# Nanobody substitutions against a DUF4440 protein

The starting design is a nanobody that sits across helices, loops and strands of its target, a DUF4440 domain-containing protein from unclassified Nitrososphaerota. Every structure and change in binding here is computed, not measured. Numbering is sequential along each chain, not by an antibody scheme.

Target: MPAEGAGVMDAVRAYLEAGKSRDFAALRSMHSADPAFSSFSDVPPYGMHDAETTSVLEEMRLAAISDYGYRVSDERVMVRGEMAVAAFTLEQSGMLVDNKTFSGESVTTVSRATFVLVREGTWKVAHMHVSRVPG

Starting nanobody: QVKLEESGGGLVQAGRSLRLSCAASEHTFSNYAMGWFRQAPGKERESVAVISTGGDKTSYADSVKGRFTISRDNAKKTLYLQMNSLKPEDTAVYYCAAFRFLRPDYESWGQGTQVTVSS

The binder's CDR1 loop hydrogen-bonds to target Asp98, Asn99 and Lys100, while CDR2 lies along the helix bearing Met60. CDR3 spans the target's Pro44–Pro45 loop and a patch around Ile65, Leu96 and Val107. Each mutant is made from and compared with the reference, the best design so far.

## Valine 50 to arginine, phenylalanine 99 to tyrosine

Q: What do these CDR2 and CDR3 substitutions do together?

A: Computed binding goes down sharply, and the mutant cannot be placed reliably. In the reference, Val50 touches target Met60, and Phe99 covers target Pro44 and Pro45. A charge or a hydroxyl may be costly beside these nonpolar residues, but their effects cannot be separated.

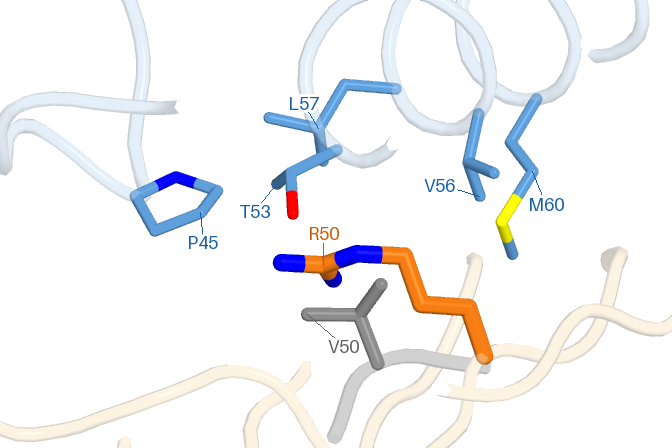
Valine 50 to arginine near target Pro45, Val56 and Met60, with the old side chain gray, the new one orange and target residues blue. Here and below, any dashes link polar atoms that lie close in one sampled model; a bond that most other predictions lack is treated as absent in the text.

## Lysine 57 to histidine, tyrosine 106 to asparagine

Q: How does this CDR2 and CDR3 pair fare?

A: It is predicted to be very harmful, leaving no dependable pose. Lys57 normally lies against target Met60 and forms a salt bridge with Glu59, while Tyr106 only grazes target Glu105. Either substitution could be responsible.

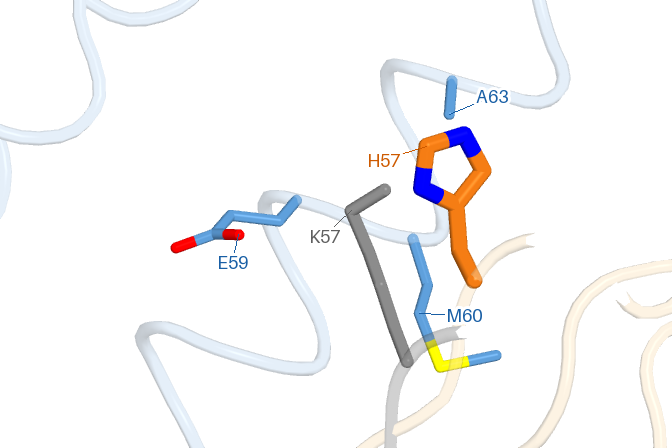
Lysine 57 to histidine near target Glu59, Met60 and Ala63.

## Arginine 100 to glutamate

Q: What follows from reversing this CDR3 charge?

A: Computed binding goes down. Arg100 rests on target Leu96, whereas Glu100 finds no lasting partner, and CDR1 loses its hydrogen bonds to target Asn99. The nearby target acids Asp98 and Glu105 may repel the glutamate.

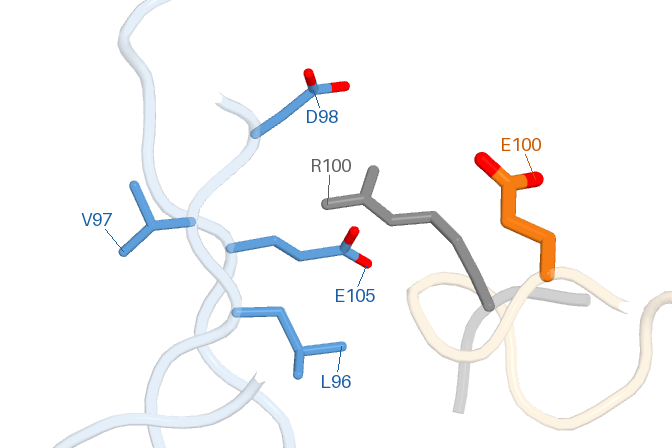
Arginine 100 to glutamate near target Leu96, Asp98 and Glu105.

## Isoleucine 51 to proline

Q: What does proline do here in CDR2?

A: It is predicted to be harmful. Both residues only brush target Met60, but neighboring binder Ser52 loses its contact with that methionine. Proline restricts the backbone and may distort CDR2, despite new contacts from CDR1.

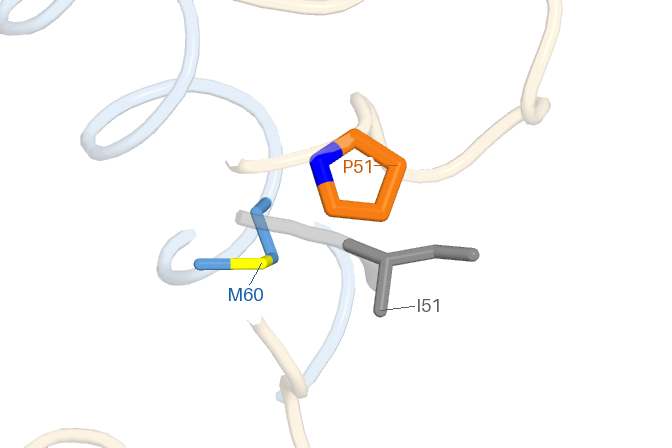
Isoleucine 51 to proline near target Met60.

## Phenylalanine 101 to tryptophan, leucine 102 to valine

Q: What if one CDR3 side chain grows while its neighbor shrinks?

A: Computed binding goes down. Trp101 leaves target Met60 and reaches Ile65, Tyr68 and Gln92. Val102 gives up target Ile65 but adds Leu96 and Thr109, and both binder backbones hydrogen-bond to target Arg132. These gains leave the decline unexplained.

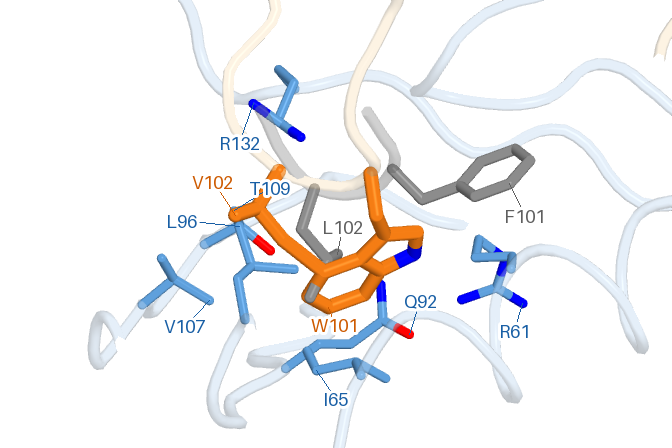
Phenylalanine 101 to tryptophan and leucine 102 to valine near target Arg61, Ile65, Val107 and Arg132.

## Serine 30 to arginine, arginine 100 to tryptophan

Q: How do these CDR1 and CDR3 substitutions fare?

A: The pair is predicted to be very harmful, and the mutant's position becomes uncertain. In the reference, Ser30 makes a backbone hydrogen bond to target Asn99, and Arg100 touches target Leu96. Either bulkier replacement might crowd this stretch.

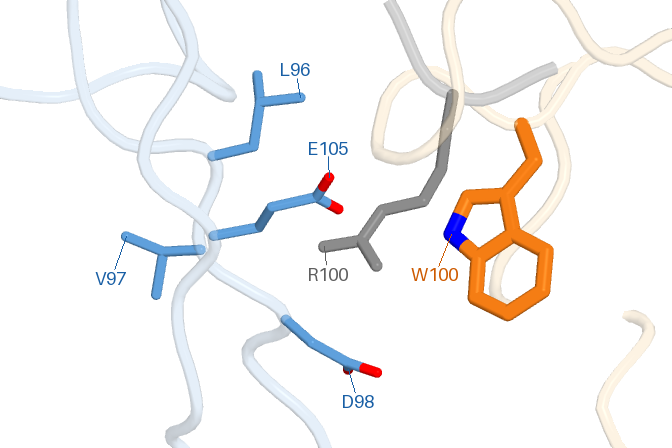
Arginine 100 to tryptophan near target Leu96, Asp98 and Glu105.

## Glutamate 107 to phenylalanine

Q: What happens when this CDR3 acid becomes aromatic?

A: Computed binding goes down. Phe107 touches target Pro44 just as Glu107 does, and binder Phe99 gains target Leu57. The contacts offer no clear reason for the loss.

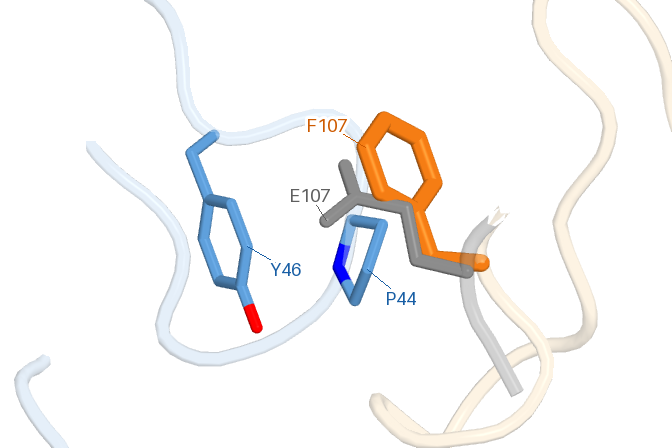
Glutamate 107 to phenylalanine near target Pro44 and Tyr46.

## Phenylalanine 101 to tryptophan, glutamate 107 to valine

Q: What do these CDR3 substitutions do in combination?

A: They are predicted to be harmless, with no real gain, so the reference stays. Trp101 keeps target Val43, Met60 and Arg61, and Val107 keeps target Pro44. This hints that the earlier tryptophan mutant suffered from its Val102, though neither pair isolates a substitution.

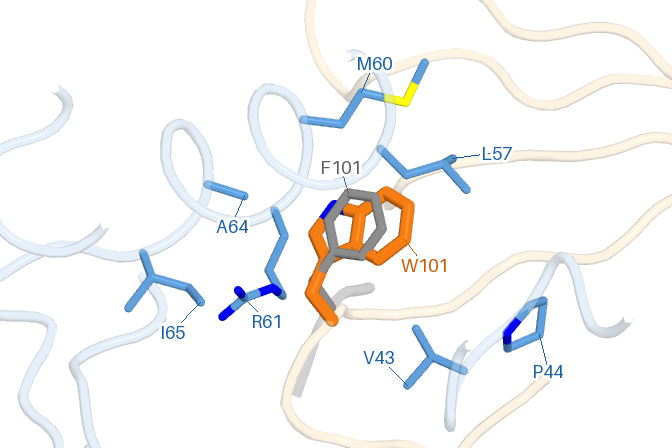
Phenylalanine 101 to tryptophan near target Val43, Met60 and Arg61.

## Tyrosine 106 to tryptophan

Q: What does a larger ring do at this CDR3 position?

A: Computed binding goes down. Where Tyr106 skims target Glu105, Trp106 lies against target Pro44 and Pro45. Meanwhile binder Ser30 loses its bond to target Asn99, and binder Arg103 leaves target Val107. The new packing may come at the expense of the fit elsewhere.

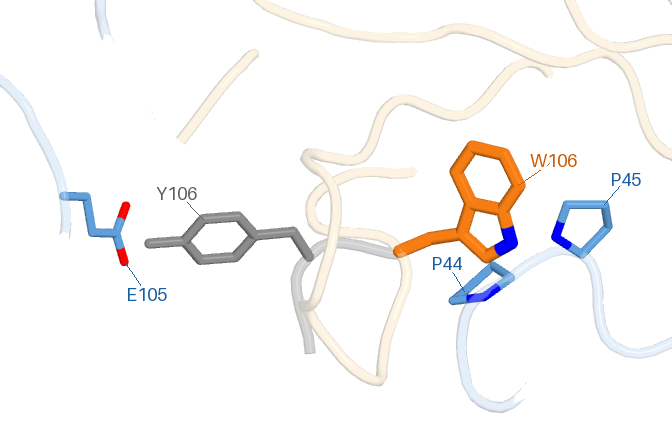
Tyrosine 106 to tryptophan near target Pro44, Pro45 and Glu105.

## Asparagine 31 to histidine, glutamate 107 to valine

Q: What results from this CDR1 and CDR3 pair?

A: Computed binding goes down steeply, with no trustworthy pose. Asn31 normally hydrogen-bonds to target Asp98 and the backbone of Asn99, a geometry histidine may not match. Because binder Val107 was tolerated in another pair, His31 is the likelier cause.

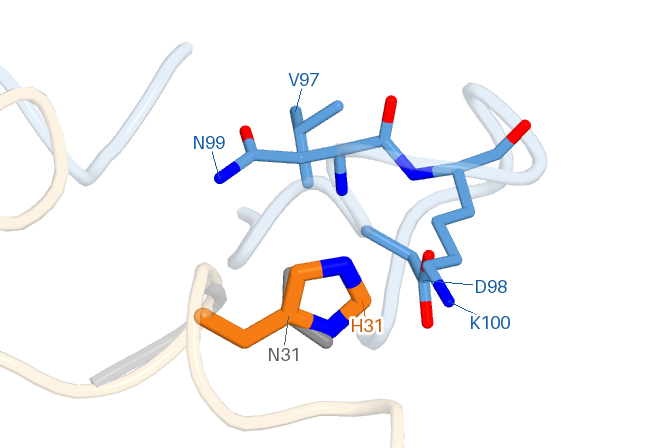
Asparagine 31 to histidine, laid onto the reference's pose, near target Asp98, Asn99 and Lys100.

## Histidine 27 to tryptophan

Q: How does this CDR1 substitution fare?

A: Computed binding holds about level, and the reference stays. His27 makes a backbone hydrogen bond to target Lys100, while Trp27 has no persistent contact. That bond seems to contribute little.

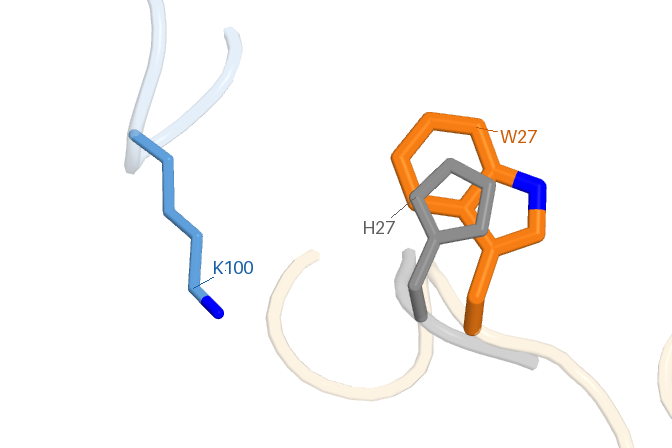
Histidine 27 to tryptophan near target Lys100.

## Phenylalanine 99 to methionine

Q: What if this CDR3 ring becomes a flexible chain?

A: The substitution is predicted to be very harmful, and the mutant has no well-defined placement. Phe99 covers target Pro44 and Pro45. Prolines stack well against flat aromatic faces, so methionine probably lacks the shape needed here, despite being nonpolar.

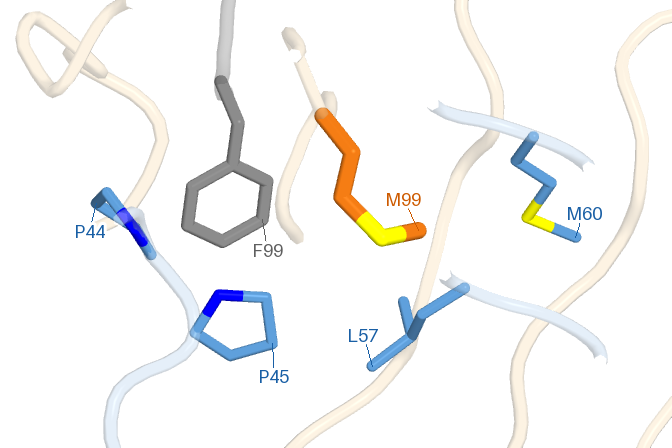
Phenylalanine 99 to methionine near target Pro44, Pro45 and Met60.

## Phenylalanine 101 to tyrosine

Q: What does adding a hydroxyl to this CDR3 ring do?

A: Computed binding goes up, and this mutant becomes the reference. Phe101 touches target Val43, Met60 and Arg61; Tyr101 lies against Arg61 and Ile65 and hydrogen-bonds to Gln92. Binder Glu107 also gains a bond to target Tyr46. These polar contacts may outweigh the lost salt bridge between binder Lys65 and target Glu52.

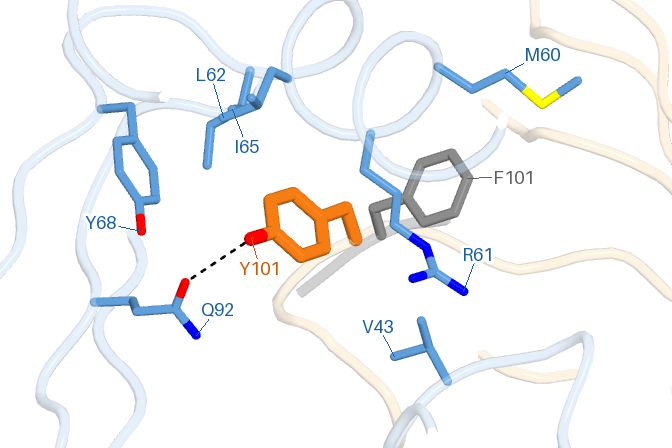
Phenylalanine 101 to tyrosine near target Arg61, Ile65 and Gln92.

## Lysine 57 to isoleucine, leucine 102 to phenylalanine

Q: What do these nonpolar replacements in CDR2 and CDR3 do?

A: The pair is predicted to be helpful, and both join Tyr101 in the reference. Ile57 still touches target Glu59 and Met60, without the salt bridge. Phe102 keeps leucine's contacts with target Ile65, Gln92 and Thr109, trading Ser93 and Val107 for Arg61 and Tyr68. The ring may fill this pocket better, but neither substitution can be credited alone.

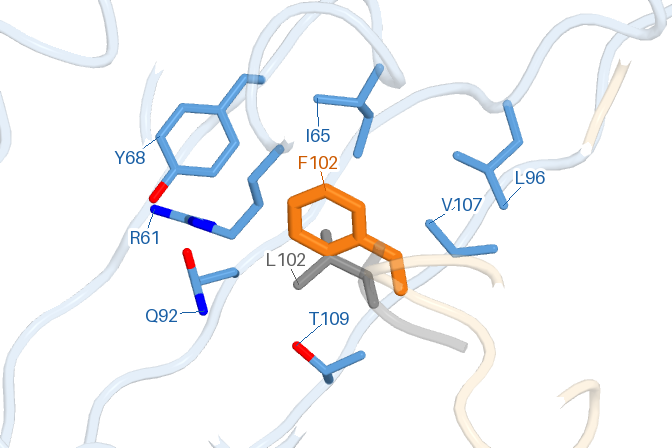
Leucine 102 to phenylalanine near target Arg61, Ile65, Tyr68 and Gln92.

## Phenylalanine 99 to tryptophan

Q: What follows from enlarging this CDR3 ring?

A: Computed binding goes up, and Trp99 is carried forward. In the reference, Phe99 touches only target Pro44. Trp99 adds target Val43 and a hydrogen bond to the Pro44 backbone. Tryptophan offers both the flat face that methionine lacks and a ring NH, which plausibly explains the gain.

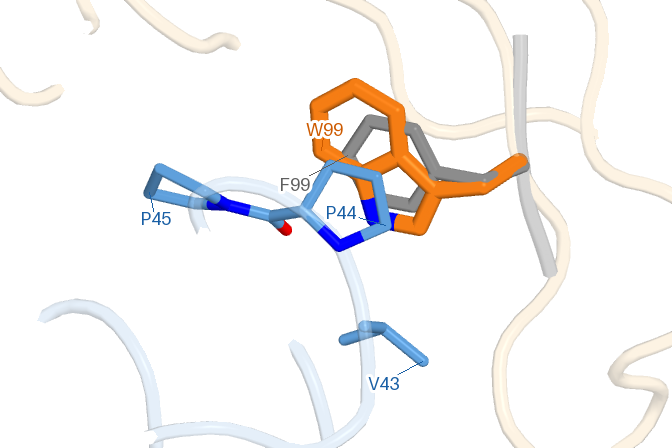
Phenylalanine 99 to tryptophan near target Val43, Pro44 and Pro45.

## Arginine 103 to phenylalanine, glutamate 107 to glutamine

Q: What if both of these CDR3 charges are removed?

A: The pair is predicted to be harmless but no better, so neither is kept. Phe103 exchanges arginine's salt bridge to target Glu105 for contact with Leu96, retaining Val107. Gln107 lets go of target Pro44 and Tyr46. New packing may offset the lost polar contacts.

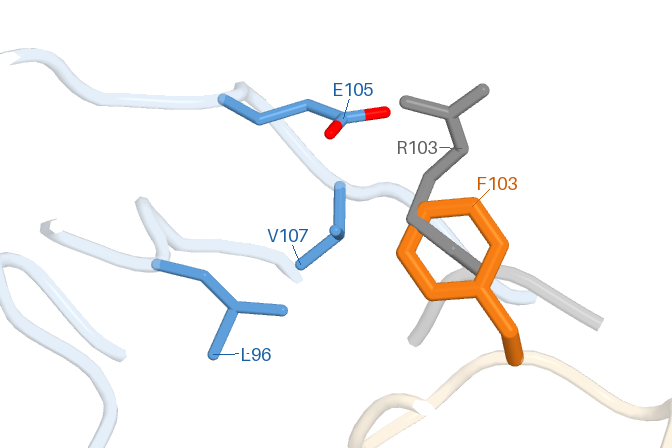
Arginine 103 to phenylalanine near target Leu96, Glu105 and Val107.

## Phenylalanine 102 to threonine

Q: How does a small polar residue fare at this CDR3 position?

A: Computed binding goes down. Phe102 nestles among target residues including Arg61, Ile65, Tyr68 and Val107, whereas Thr102 makes only glancing contact. The binder shifts, and its Trp99 loses the hydrogen bond to target Pro44. Threonine is probably too small for the pocket, echoing the earlier valine mutant.

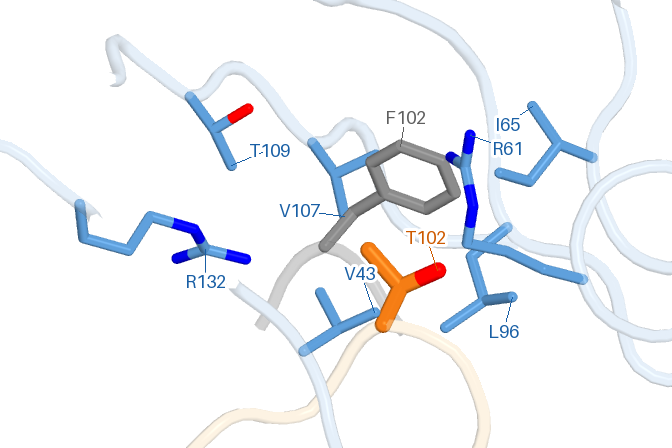
Phenylalanine 102 to threonine near target Arg61, Ile65 and Val107.

## Tyrosine 101 to proline, phenylalanine 102 to tyrosine

Q: What do these adjacent CDR3 substitutions do?

A: They are predicted to be helpful, and both enter the reference. Pro101 gives up target Val43, Met60 and Arg61, keeping Ala64. Tyr102 holds target Arg61, Ile65 and Tyr68 and adds a backbone hydrogen bond to Arg132. Binder Tyr106 now meets target Pro44 and Pro45, and binder Asp105 bonds through the backbone to target Tyr46. Proline may set a favorable loop shape, though its share is not isolated.

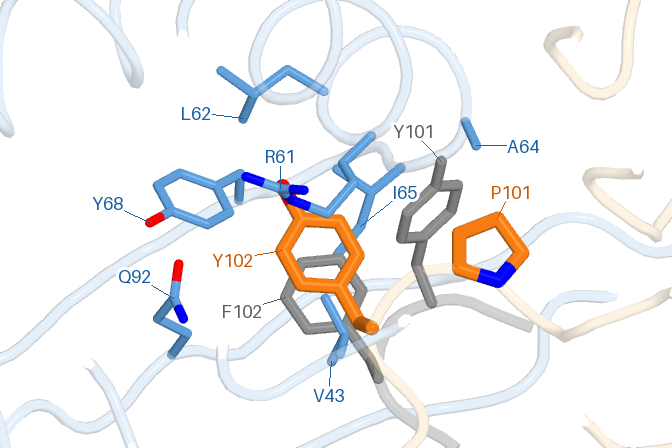
Tyrosine 101 to proline and phenylalanine 102 to tyrosine near target Arg61, Ala64, Ile65 and Tyr68.

## The final design

The best design overall carries Ile57, Trp99, Pro101 and Tyr102. Its computed binding is far above that of the starting design, and its interface is modelled with confidence.

Final nanobody: QVKLEESGGGLVQAGRSLRLSCAASEHTFSNYAMGWFRQAPGKERESVAVISTGGDITSYADSVKGRFTISRDNAKKTLYLQMNSLKPEDTAVYYCAAWRPYRPDYESWGQGTQVTVSS

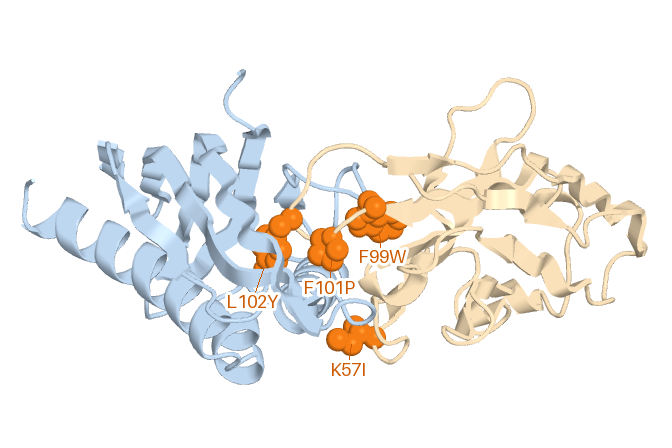
The final complex, with the target pale blue, the binder pale orange and side chains that differ from the start as orange spheres.

## What this target wants

The predictions favor aromatic CDR3 side chains on two target surfaces. The Pro44–Pro45 loop suits tryptophan at binder position 99, supported by Tyr106. The pocket around Arg61, Ile65 and Tyr68 suits phenylalanine or tyrosine at binder position 102. Position 101 needs no aromatic ring when proline is paired with Tyr102.

Around these, the favored design lays Val50, Ser52 and Ile57 against target Met60. It keeps Asn31 for hydrogen bonding to target Asp98, and Arg100 and Arg103 for salt bridges to target Glu105, although position 103 appears more tolerant.

The predictions argue against methionine at binder position 99, glutamate at 100, small side chains at 102 and proline at 51. They also disfavor tryptophan at 106 and phenylalanine at 107, at least in the starting design. Arginine at 50 and histidine at 31 are suspect, but appear only in pairs. Added contacts alone are a poor guide, since several mutants gain them while computed binding goes down.